Client: How does a nanobody grip a site where greasy side chains, which favor burial, lie among charged ones that favor water? The target is PTS sugar transporter subunit IIA from an unclassified Gemella, possibly just one domain of it.

Target sequence: MIVDILKVNKTENIEGVYREVADYLHTNKILADKCVFFEELKHREELGSIKIYDDVYLPHILSENILKNIILRVDGYREKVLFILIGNADEEVRSKIFRIITKLLDRNFIEELFRYSKQEFEEKIKII

Starting nanobody: QVKLQESGGGLVQPGGSLRLSCASSVPIFSTYTMGWYRQAPGKQRELVAGISPDGSTNYADSVKGRFTISRDDAKNTVFLQMNSLTTEDTAVYYCNAWTFPNFNISFYWGQGTQVTVSS

Predicted complex (target, then binder):
């Protein structure tokens, strides 16, 4: 599972964040098709809110369009955004994601998670 | 669509007790983890207590031995019994339900109920 951070640039809305993330993931061969990605995010949002808090977005997808499992923190946006993108979800991956979500429901953990350096962020997610 | 409604908050003296209720609009306890969270003025929202579909419970260290989470499946209601209250327990208390079937994470929050511990 890849654990990474993307700093977005001059992004005024969540759709702009999605575009920068899609470009990054596609360029790094993590995402097969950007248009499918936007469709999958839209579909997920139609099923219910992706906000864990009013100011924290947790966009998440399980899809063959995701070539490598990744947890991506977004820096440089006014609200906190954490992507959970899974292409292959065996029992170990499902258990890991369950534990991560359980911790994200504690706001103190979210605040700490977004203050970490990239190395600290990667280490913290990996030991969960 | 799940709707959560908290009740039972109020003003109470230090050392007193309160019981919070969270009613769900539909039966969800077999698949959802239920929880109580709180947010004090100027602080972040934090976990207080949780109850899993299998009935297992967990508590924040600051409330262990004083607070008890429980549920009544027939009434679709989760409770938080709060004993030996101190001023540090003053907060808005929120009910939460979340689940993770087929990687479709669903979250629901109630609107909150105020608990004020004051002499």
């Amino acid at each position: 599972m890849i654990v990474d951070i993307l700093k977005v640039n001059k992004t005024e809305n969540i759709e702009g964040v999605y575009r920068e993330v899609a470009d990054y993931l596609h360029t790094n061969k993590i995402l097969a098709d950007k248009c499918v990605f936007f469709e999958e995010l839209k579909h997920r949002e139609e099923l219910g809110s992706i906000k864990i808090y009013d100011d924290v977005y947790l966009p998440h997808i399980l899809s063959e369009n995701i070539l490598k499992n990744i947890i991506l923190r977004v820096d440089g946006y006014r609200e906190k955004v954490l992507f959970i993108l899974i292409g292959n979800a065996d029992e170990e991956v499902r258990s890991k994601i369950f534990r991560i979500i359980t911790k994200l429901l504690d706001r103190n953990f979210i605040e700490e998670l977004f203050r970490y350096s990239k190395q600290e962020f990667e280490e913290k997610i990996k030991i969960i | 669509q799940v709707k959560l409604q908290e009740s039972g908050g109020g003003l109470v003296q230090p050392g007193g007790s309160l019981r919070l209720s969270c009613a769900s609009s539909v039966p969800i306890f077999s698949t959802y983890t239920m929880g109580w969270y709180r947010q004090a003025p100027g602080k972040q929202r934090e976990l207080v207590a949780g109850i899993s579909p299998d009935g297992s419970t967990n508590y924040a260290d600051s409330v262990k031995g004083r607070f008890t989470i429980s549920r009544d499946d027939a009434k679709n209601t989760v409770f938080l019994q709060m004993n030996s209250l101190t001023t540090e327990d003053t907060a808005v208390y929120y009910c939460n339900a979340w689940t993770f079937p087929n990687f479709n994470i669903s979250f629901y929050w109630g609107q909150g109920t105020q608990v004020t511990v004051s002499s």

Consultant: It has to cover the greasy patches without stranding polar groups. The structures and effects I describe are a model's predictions, plausible but unverified by experiment. Numbering runs sequentially along each chain, not by an antibody scheme. Every mutation is in the nanobody and is compared with the template, the best design so far.

Client: What happens with asparagine in place of Trp98, in CDR3?

Consultant: The tryptophan lies against the target's Phe98, Ile101, Thr102 and Leu105. The mutation is predicted to be deleterious. No reliable binding arrangement emerges, probably because a small polar amide cannot cover that greasy helix face.

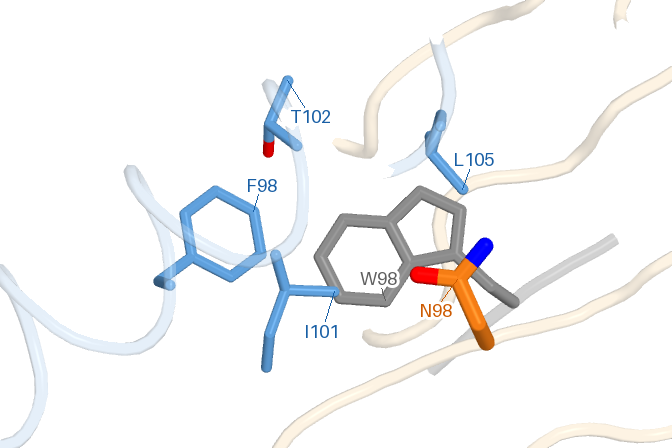
Asparagine (new, orange) in place of Trp98 (old, gray), with target residues Phe98, Ile101, Thr102 and Leu105 in blue. Only one of the repeated predictions is pictured each time, with dashes for its possible hydrogen bonds; the discussion ignores those that don't recur across predictions.

Client: And glutamine in place of Asn102, in the same loop?

Consultant: Asn102 has no lasting contact with the target. The prediction is neutral. Glutamine finds no partner either, so the extra length seems to matter little.

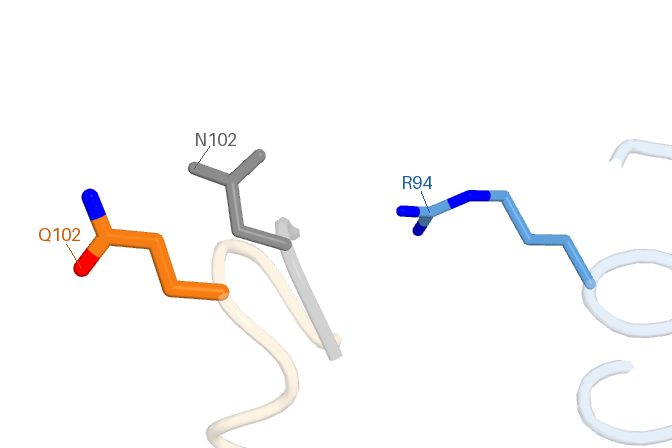
Glutamine in place of Asn102, with target Arg94.

Client: Suppose we put isoleucine in place of Phe103 and aspartate in place of Phe107?

Consultant: Both are in CDR3. Phe103 nestles among the target's His60, Ile61, Leu62, Ile84, Ile86 and Ile97, while Phe107 meets its Ile52 and Leu58. This variant is less likely to bind, by the model, and its placement is uncertain. Lost ring packing or a charge on a greasy surface could be responsible.

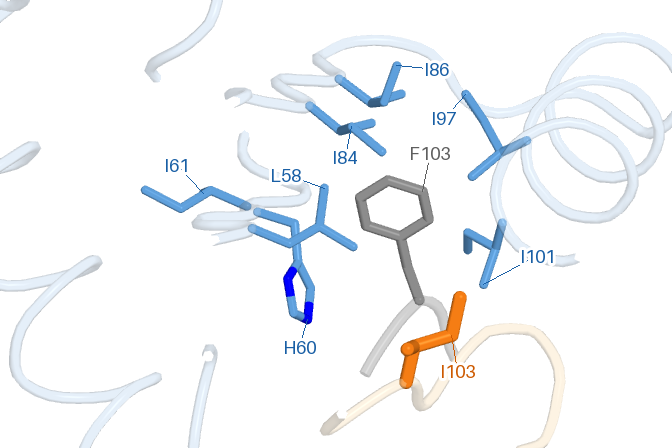
Isoleucine in place of Phe103, with target residues including His60, Ile61, Ile84 and Ile86.

Client: How about isoleucine in place of Asn102, with phenylalanine in place of Ile105?

Consultant: Asn102 is unengaged, but Ile105, also in CDR3, rests on target His60 and Ile101 and hydrogen-bonds through its backbone to Arg44 and His60. I expect a weaker binder. The model cannot place it with confidence, and this round alone cannot separate the two mutations.

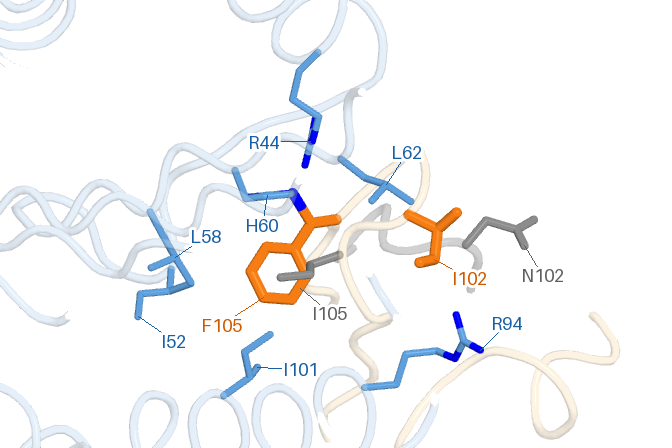
Isoleucine in place of Asn102 and phenylalanine in place of Ile105, with target residues including Arg44, His60 and Ile101.

Client: What about glycine in place of Asn104?

Consultant: This CDR3 residue only grazes the target's Arg44, Leu47 and His60. Glycine is predicted to be deleterious, leaving no dependable fit. It may make the loop too flexible between two well-packed neighbors.

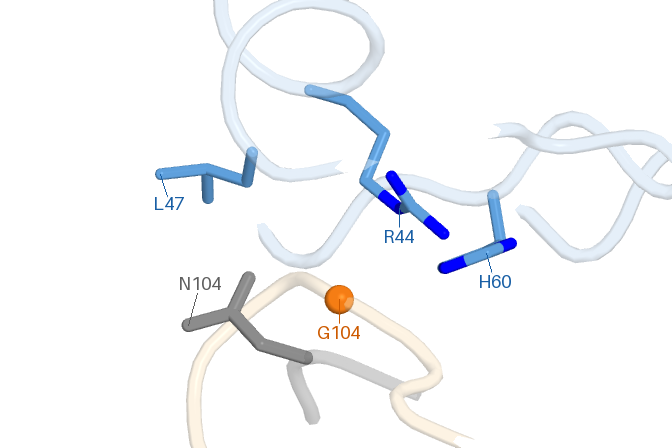
Glycine in place of Asn104, with target Arg44, Leu47 and His60.

Client: Isoleucine in place of Asn96?

Consultant: Asn96, at the base of CDR3, just brushes target Leu105. By the model, binding becomes less likely, with no settled arrangement. Such a light contact doesn't explain that; perhaps asparagine supports the loop's shape.

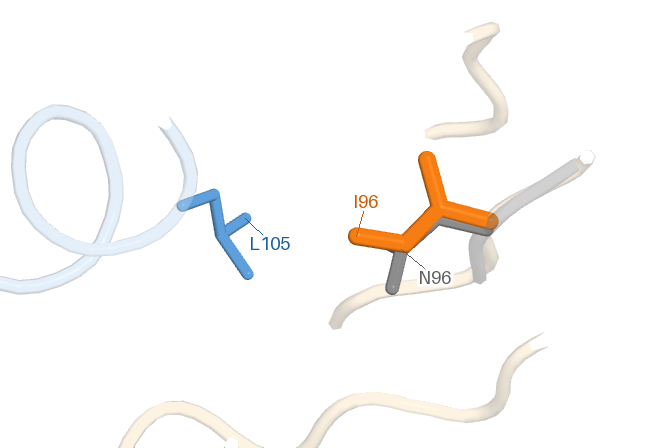
Isoleucine in place of Asn96, with target Leu105.

Client: What does methionine in place of Phe103 do?

Consultant: That ring fills the pocket between the target's strands and its Ile97. The mutation is predicted to be neutral. Methionine keeps only target Ile61, Leu62 and Ile97, but its pliable, greasy chain seems sufficient. Elsewhere, binder Leu47 gains contact with target Asp106, while binder Trp109 loses target Ile52 and Tyr53. The template stays.

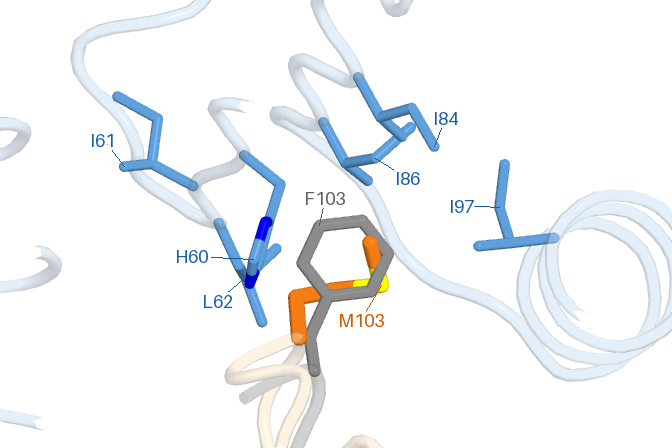
Methionine in place of Phe103, with target residues including Ile61, Leu62 and Ile97.

Client: And tyrosine in place of Ile105?

Consultant: The isoleucine sits against target His60 and Ile101. A weaker binder is expected, and no convincing complex forms. The hydroxyl may lack room or a hydrogen-bond partner there.

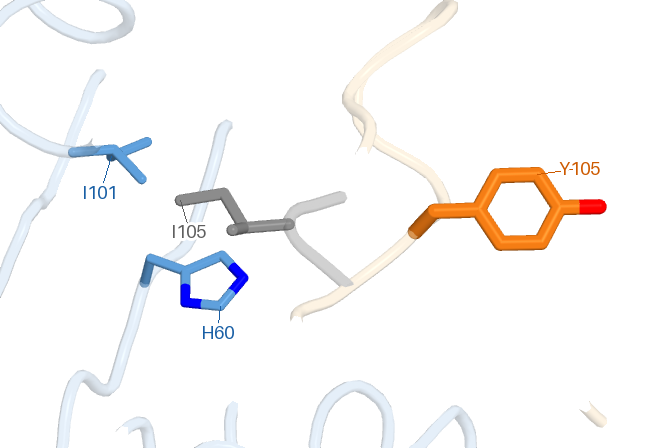
Tyrosine in place of Ile105, with target His60 and Ile101.

Client: What of valine in place of Phe100, in CDR3?

Consultant: Phe100 leans on the target's Arg94 and Ile97. Valine makes binding less likely, by the model. The docking becomes uncertain, possibly because valine is too short to shield that part of the helix.

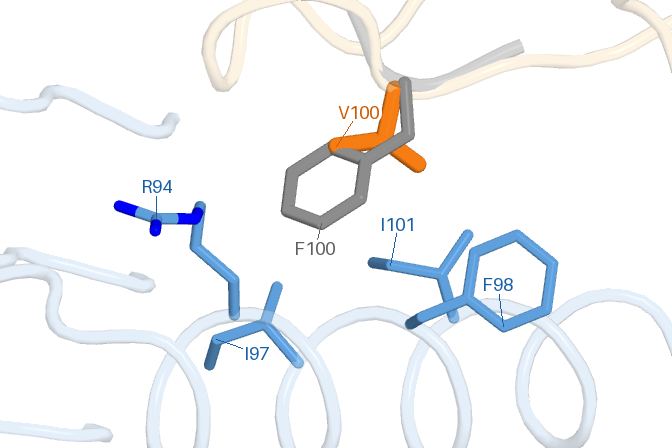
Valine in place of Phe100, with target Arg94, Ile97, Phe98 and Ile101.

Client: How does phenylalanine in place of Ile105 fare alone?

Consultant: Again, the isoleucine contacts target Arg44, His60 and Ile101. This time the predicted effect is neutral. Phenylalanine preserves the backbone hydrogen bonds and also reaches target Leu58 and Ile97. That suggests tyrosine's trouble is its hydroxyl, and that the earlier pair suffers from isoleucine at binder position 102, alone or in combination.

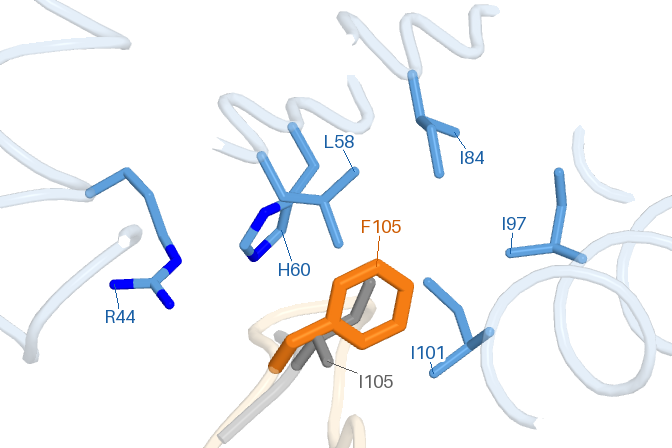
Phenylalanine in place of Ile105, with target residues including Leu58, His60, Ile97 and Ile101.

Client: Isoleucine in place of Phe100?

Consultant: This removes the ring from target Arg94 and Ile97. The design is about as likely to bind as the template, by the model. Isoleucine only skims target Ile97 and Ile101, while binder Asn104 settles against target Leu47. Its extra carbon over valine may be just enough, though the contacts hardly show why.

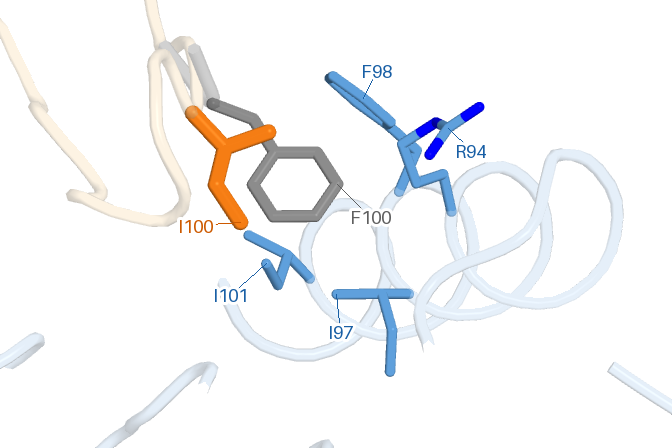
Isoleucine in place of Phe100, with target Arg94, Ile97, Phe98 and Ile101.

Client: Then aspartate in place of Asn96?

Consultant: The asparagine has only its light touch on target Leu105. The prediction is deleterious, with no trustworthy placement. Since both a greasy and a charged replacement fare worse, the uncharged amide itself may matter.

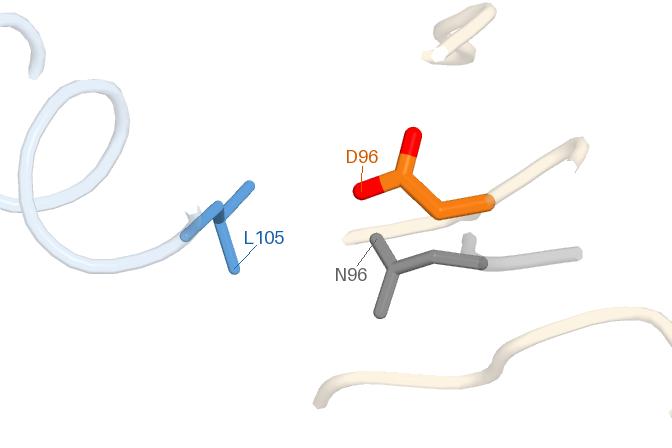
Aspartate in place of Asn96, with target Leu105.

Client: Serine in place of Asn104?

Consultant: Asn104 skirts target Arg44, Leu47 and His60. I expect neither a stronger nor a weaker binder. Serine makes the same faint contacts, and presumably restrains the backbone more than glycine does.

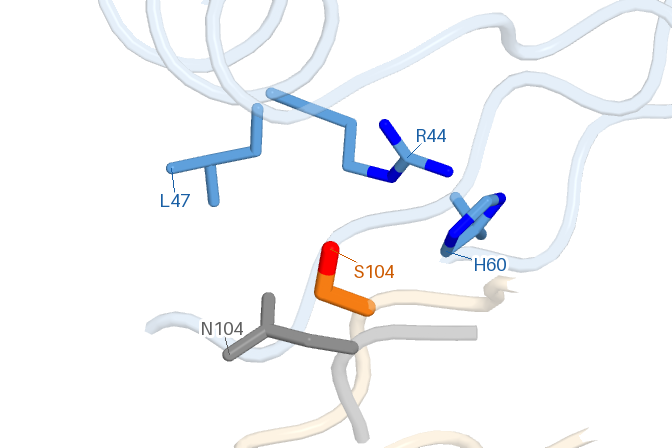
Serine in place of Asn104, with target Arg44, Leu47 and His60.

Client: What about proline in place of Phe100, plus tyrosine in place of Phe103?

Consultant: The first ring covers target Arg94 and Ile97, and the second occupies the pocket by Ile61 and Leu62. Together the mutations are predicted to be deleterious, and the complex is poorly defined. Proline could distort the loop, or tyrosine could bury an unpaired hydroxyl.

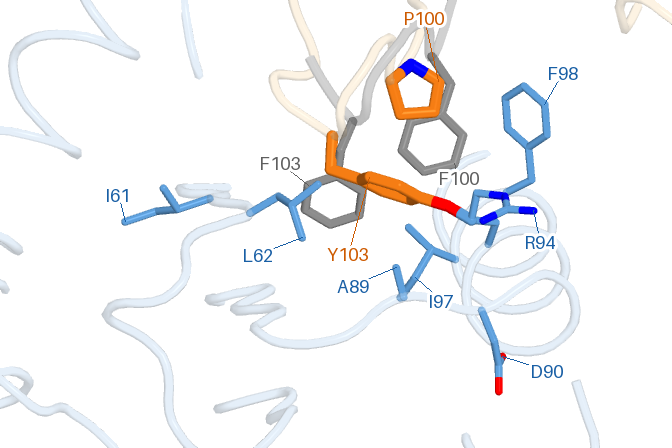
Proline in place of Phe100 and tyrosine in place of Phe103, with target residues including Ile61, Leu62, Arg94 and Ile97.

Client: In CDR1, what about serine in place of Thr33?

Consultant: Thr33 makes no steady contact with the target. This design is far more likely to bind, by the model, and becomes the template. Serine packs against target Phe98. In the framework, Tyr37 gains a hydrogen bond to the backbone of target Thr102, and Leu47 engages target Thr102 and Asp106. The binder's Arg45, Trp98 and Trp109 each give up a contact. Removing a methyl group may let the nanobody reseat along the helix.

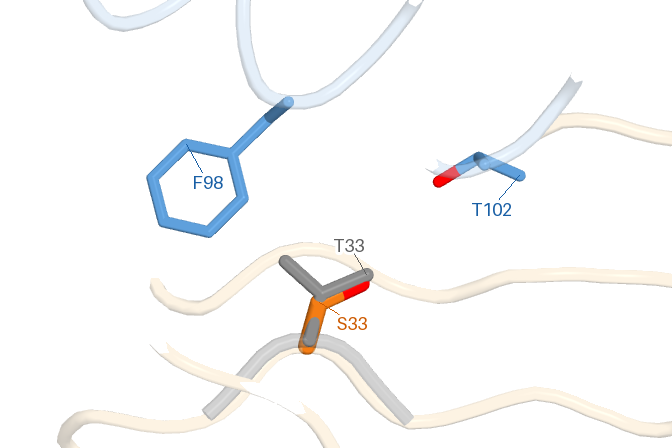
Serine in place of Thr33, with target Phe98 and Thr102.

Client: On that template, isoleucine in place of Ser52?

Consultant: This CDR2 serine scarcely reaches target Phe98. The mutation is predicted to be beneficial, so it is carried forward. Isoleucine packs against target Ser95, Phe98 and Arg99, probably covering greasy surface that serine leaves exposed. Hydrogen bonds also appear from binder Ser33 to target Thr102 and from binder Asp54 to target Ser95.

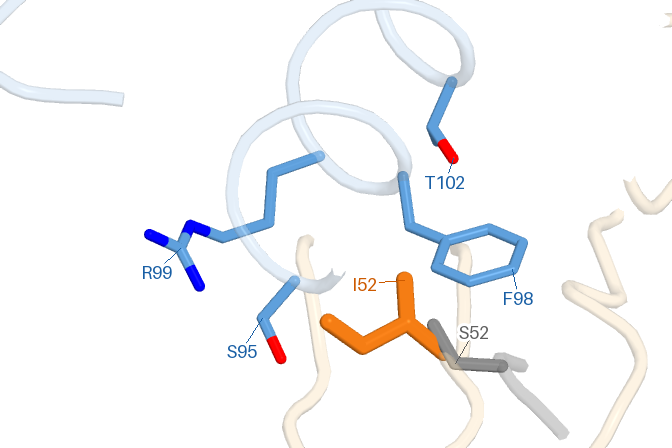
Isoleucine in place of Ser52, with target Ser95, Phe98, Arg99 and Thr102.

Client: And phenylalanine in place of Asp54, with tryptophan in place of Asn58?

Consultant: Both lie in CDR2, where Asp54 bonds to target Ser95 and Asn58 lightly touches target Lys103. A much weaker binder is expected. Tryptophan does pack on Lys103, but phenylalanine finds no steady partner, and binder Arg45 loses a hydrogen bond to the backbone of target Leu105. Lost polar bonds may outweigh the added packing, though neither mutation can be singled out.

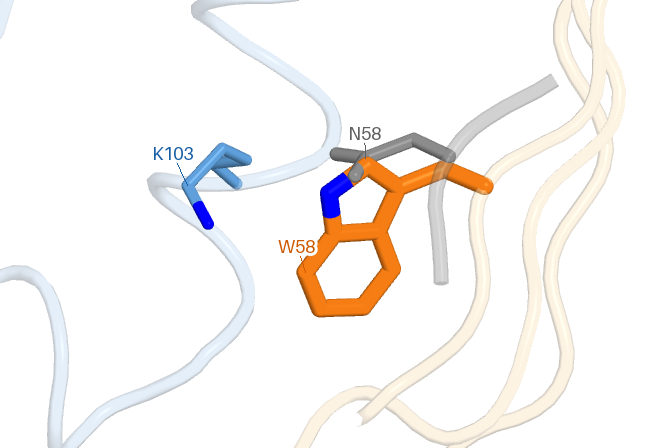
Tryptophan in place of Asn58, with target Lys103.

Client: How about methionine in place of Phe100, with lysine in place of Ser106?

Consultant: In this template, Phe100 contacts target Arg94, Ile97 and Phe98, while Ser106, also in CDR3, has no regular partner. The pair is expected to give a stronger binder and is kept. Methionine holds the same contacts, perhaps fitting them more comfortably, and lysine just brushes target Leu47. The contacts don't reveal which mutation helps.

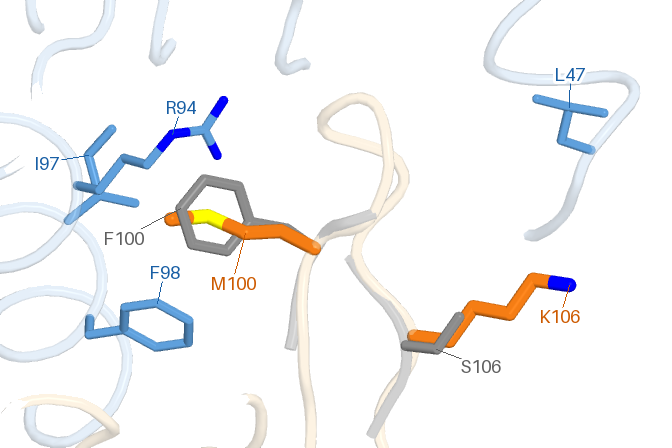
Methionine in place of Phe100 and lysine in place of Ser106, with target Leu47, Arg94, Ile97 and Phe98.

Client: Which design is best overall?

Consultant: The one carrying Ser33, Ile52, Met100 and Lys106. It is far more likely to bind than the starting nanobody, by the model, and its interface is predicted with confidence.

Final sequence: QVKLQESGGGLVQPGGSLRLSCASSVPIFSTYSMGWYRQAPGKQRELVAGIIPDGSTNYADSVKGRFTISRDDAKNTVFLQMNSLTTEDTAVYYCNAWTMPNFNIKFYWGQGTQVTVSS

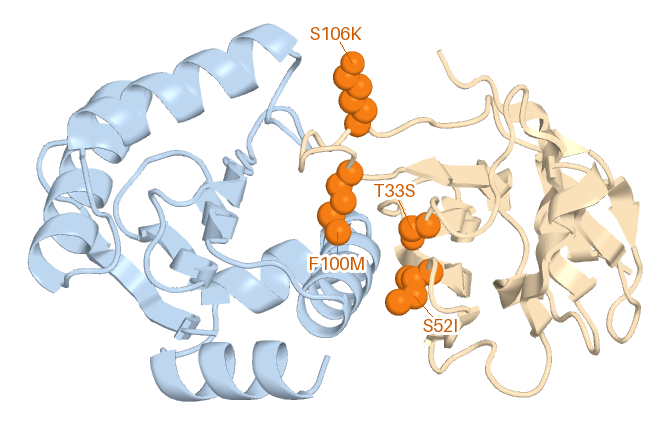
The whole final complex, with the target pale blue, the binder pale orange and the mutated side chains as orange spheres.

Client: So what does this target want from a binder?

Consultant: The predictions favor greasy side chains in CDR3: tryptophan at binder position 98 over target Phe98 and Ile101, methionine or another sizable hydrophobic residue at 100, phenylalanine or methionine in the pocket at 103, and isoleucine or phenylalanine at 105, whose backbone bonds to target Arg44 and His60. Binder Phe107 extends that greasy cover.

They also favor a small serine at binder position 33 and isoleucine at 52, both against target Phe98. Around that core, polar links run from binder Asp54 to target Ser95, and from the framework's Tyr37, Arg45 and Leu47 to target Thr102, Arg107 and Asp106, respectively.

They argue against replacing the binder's Asn96, and against asparagine at 98, valine at 100, glycine at 104, tyrosine at 105, and bulky rings at 54 and 58 together.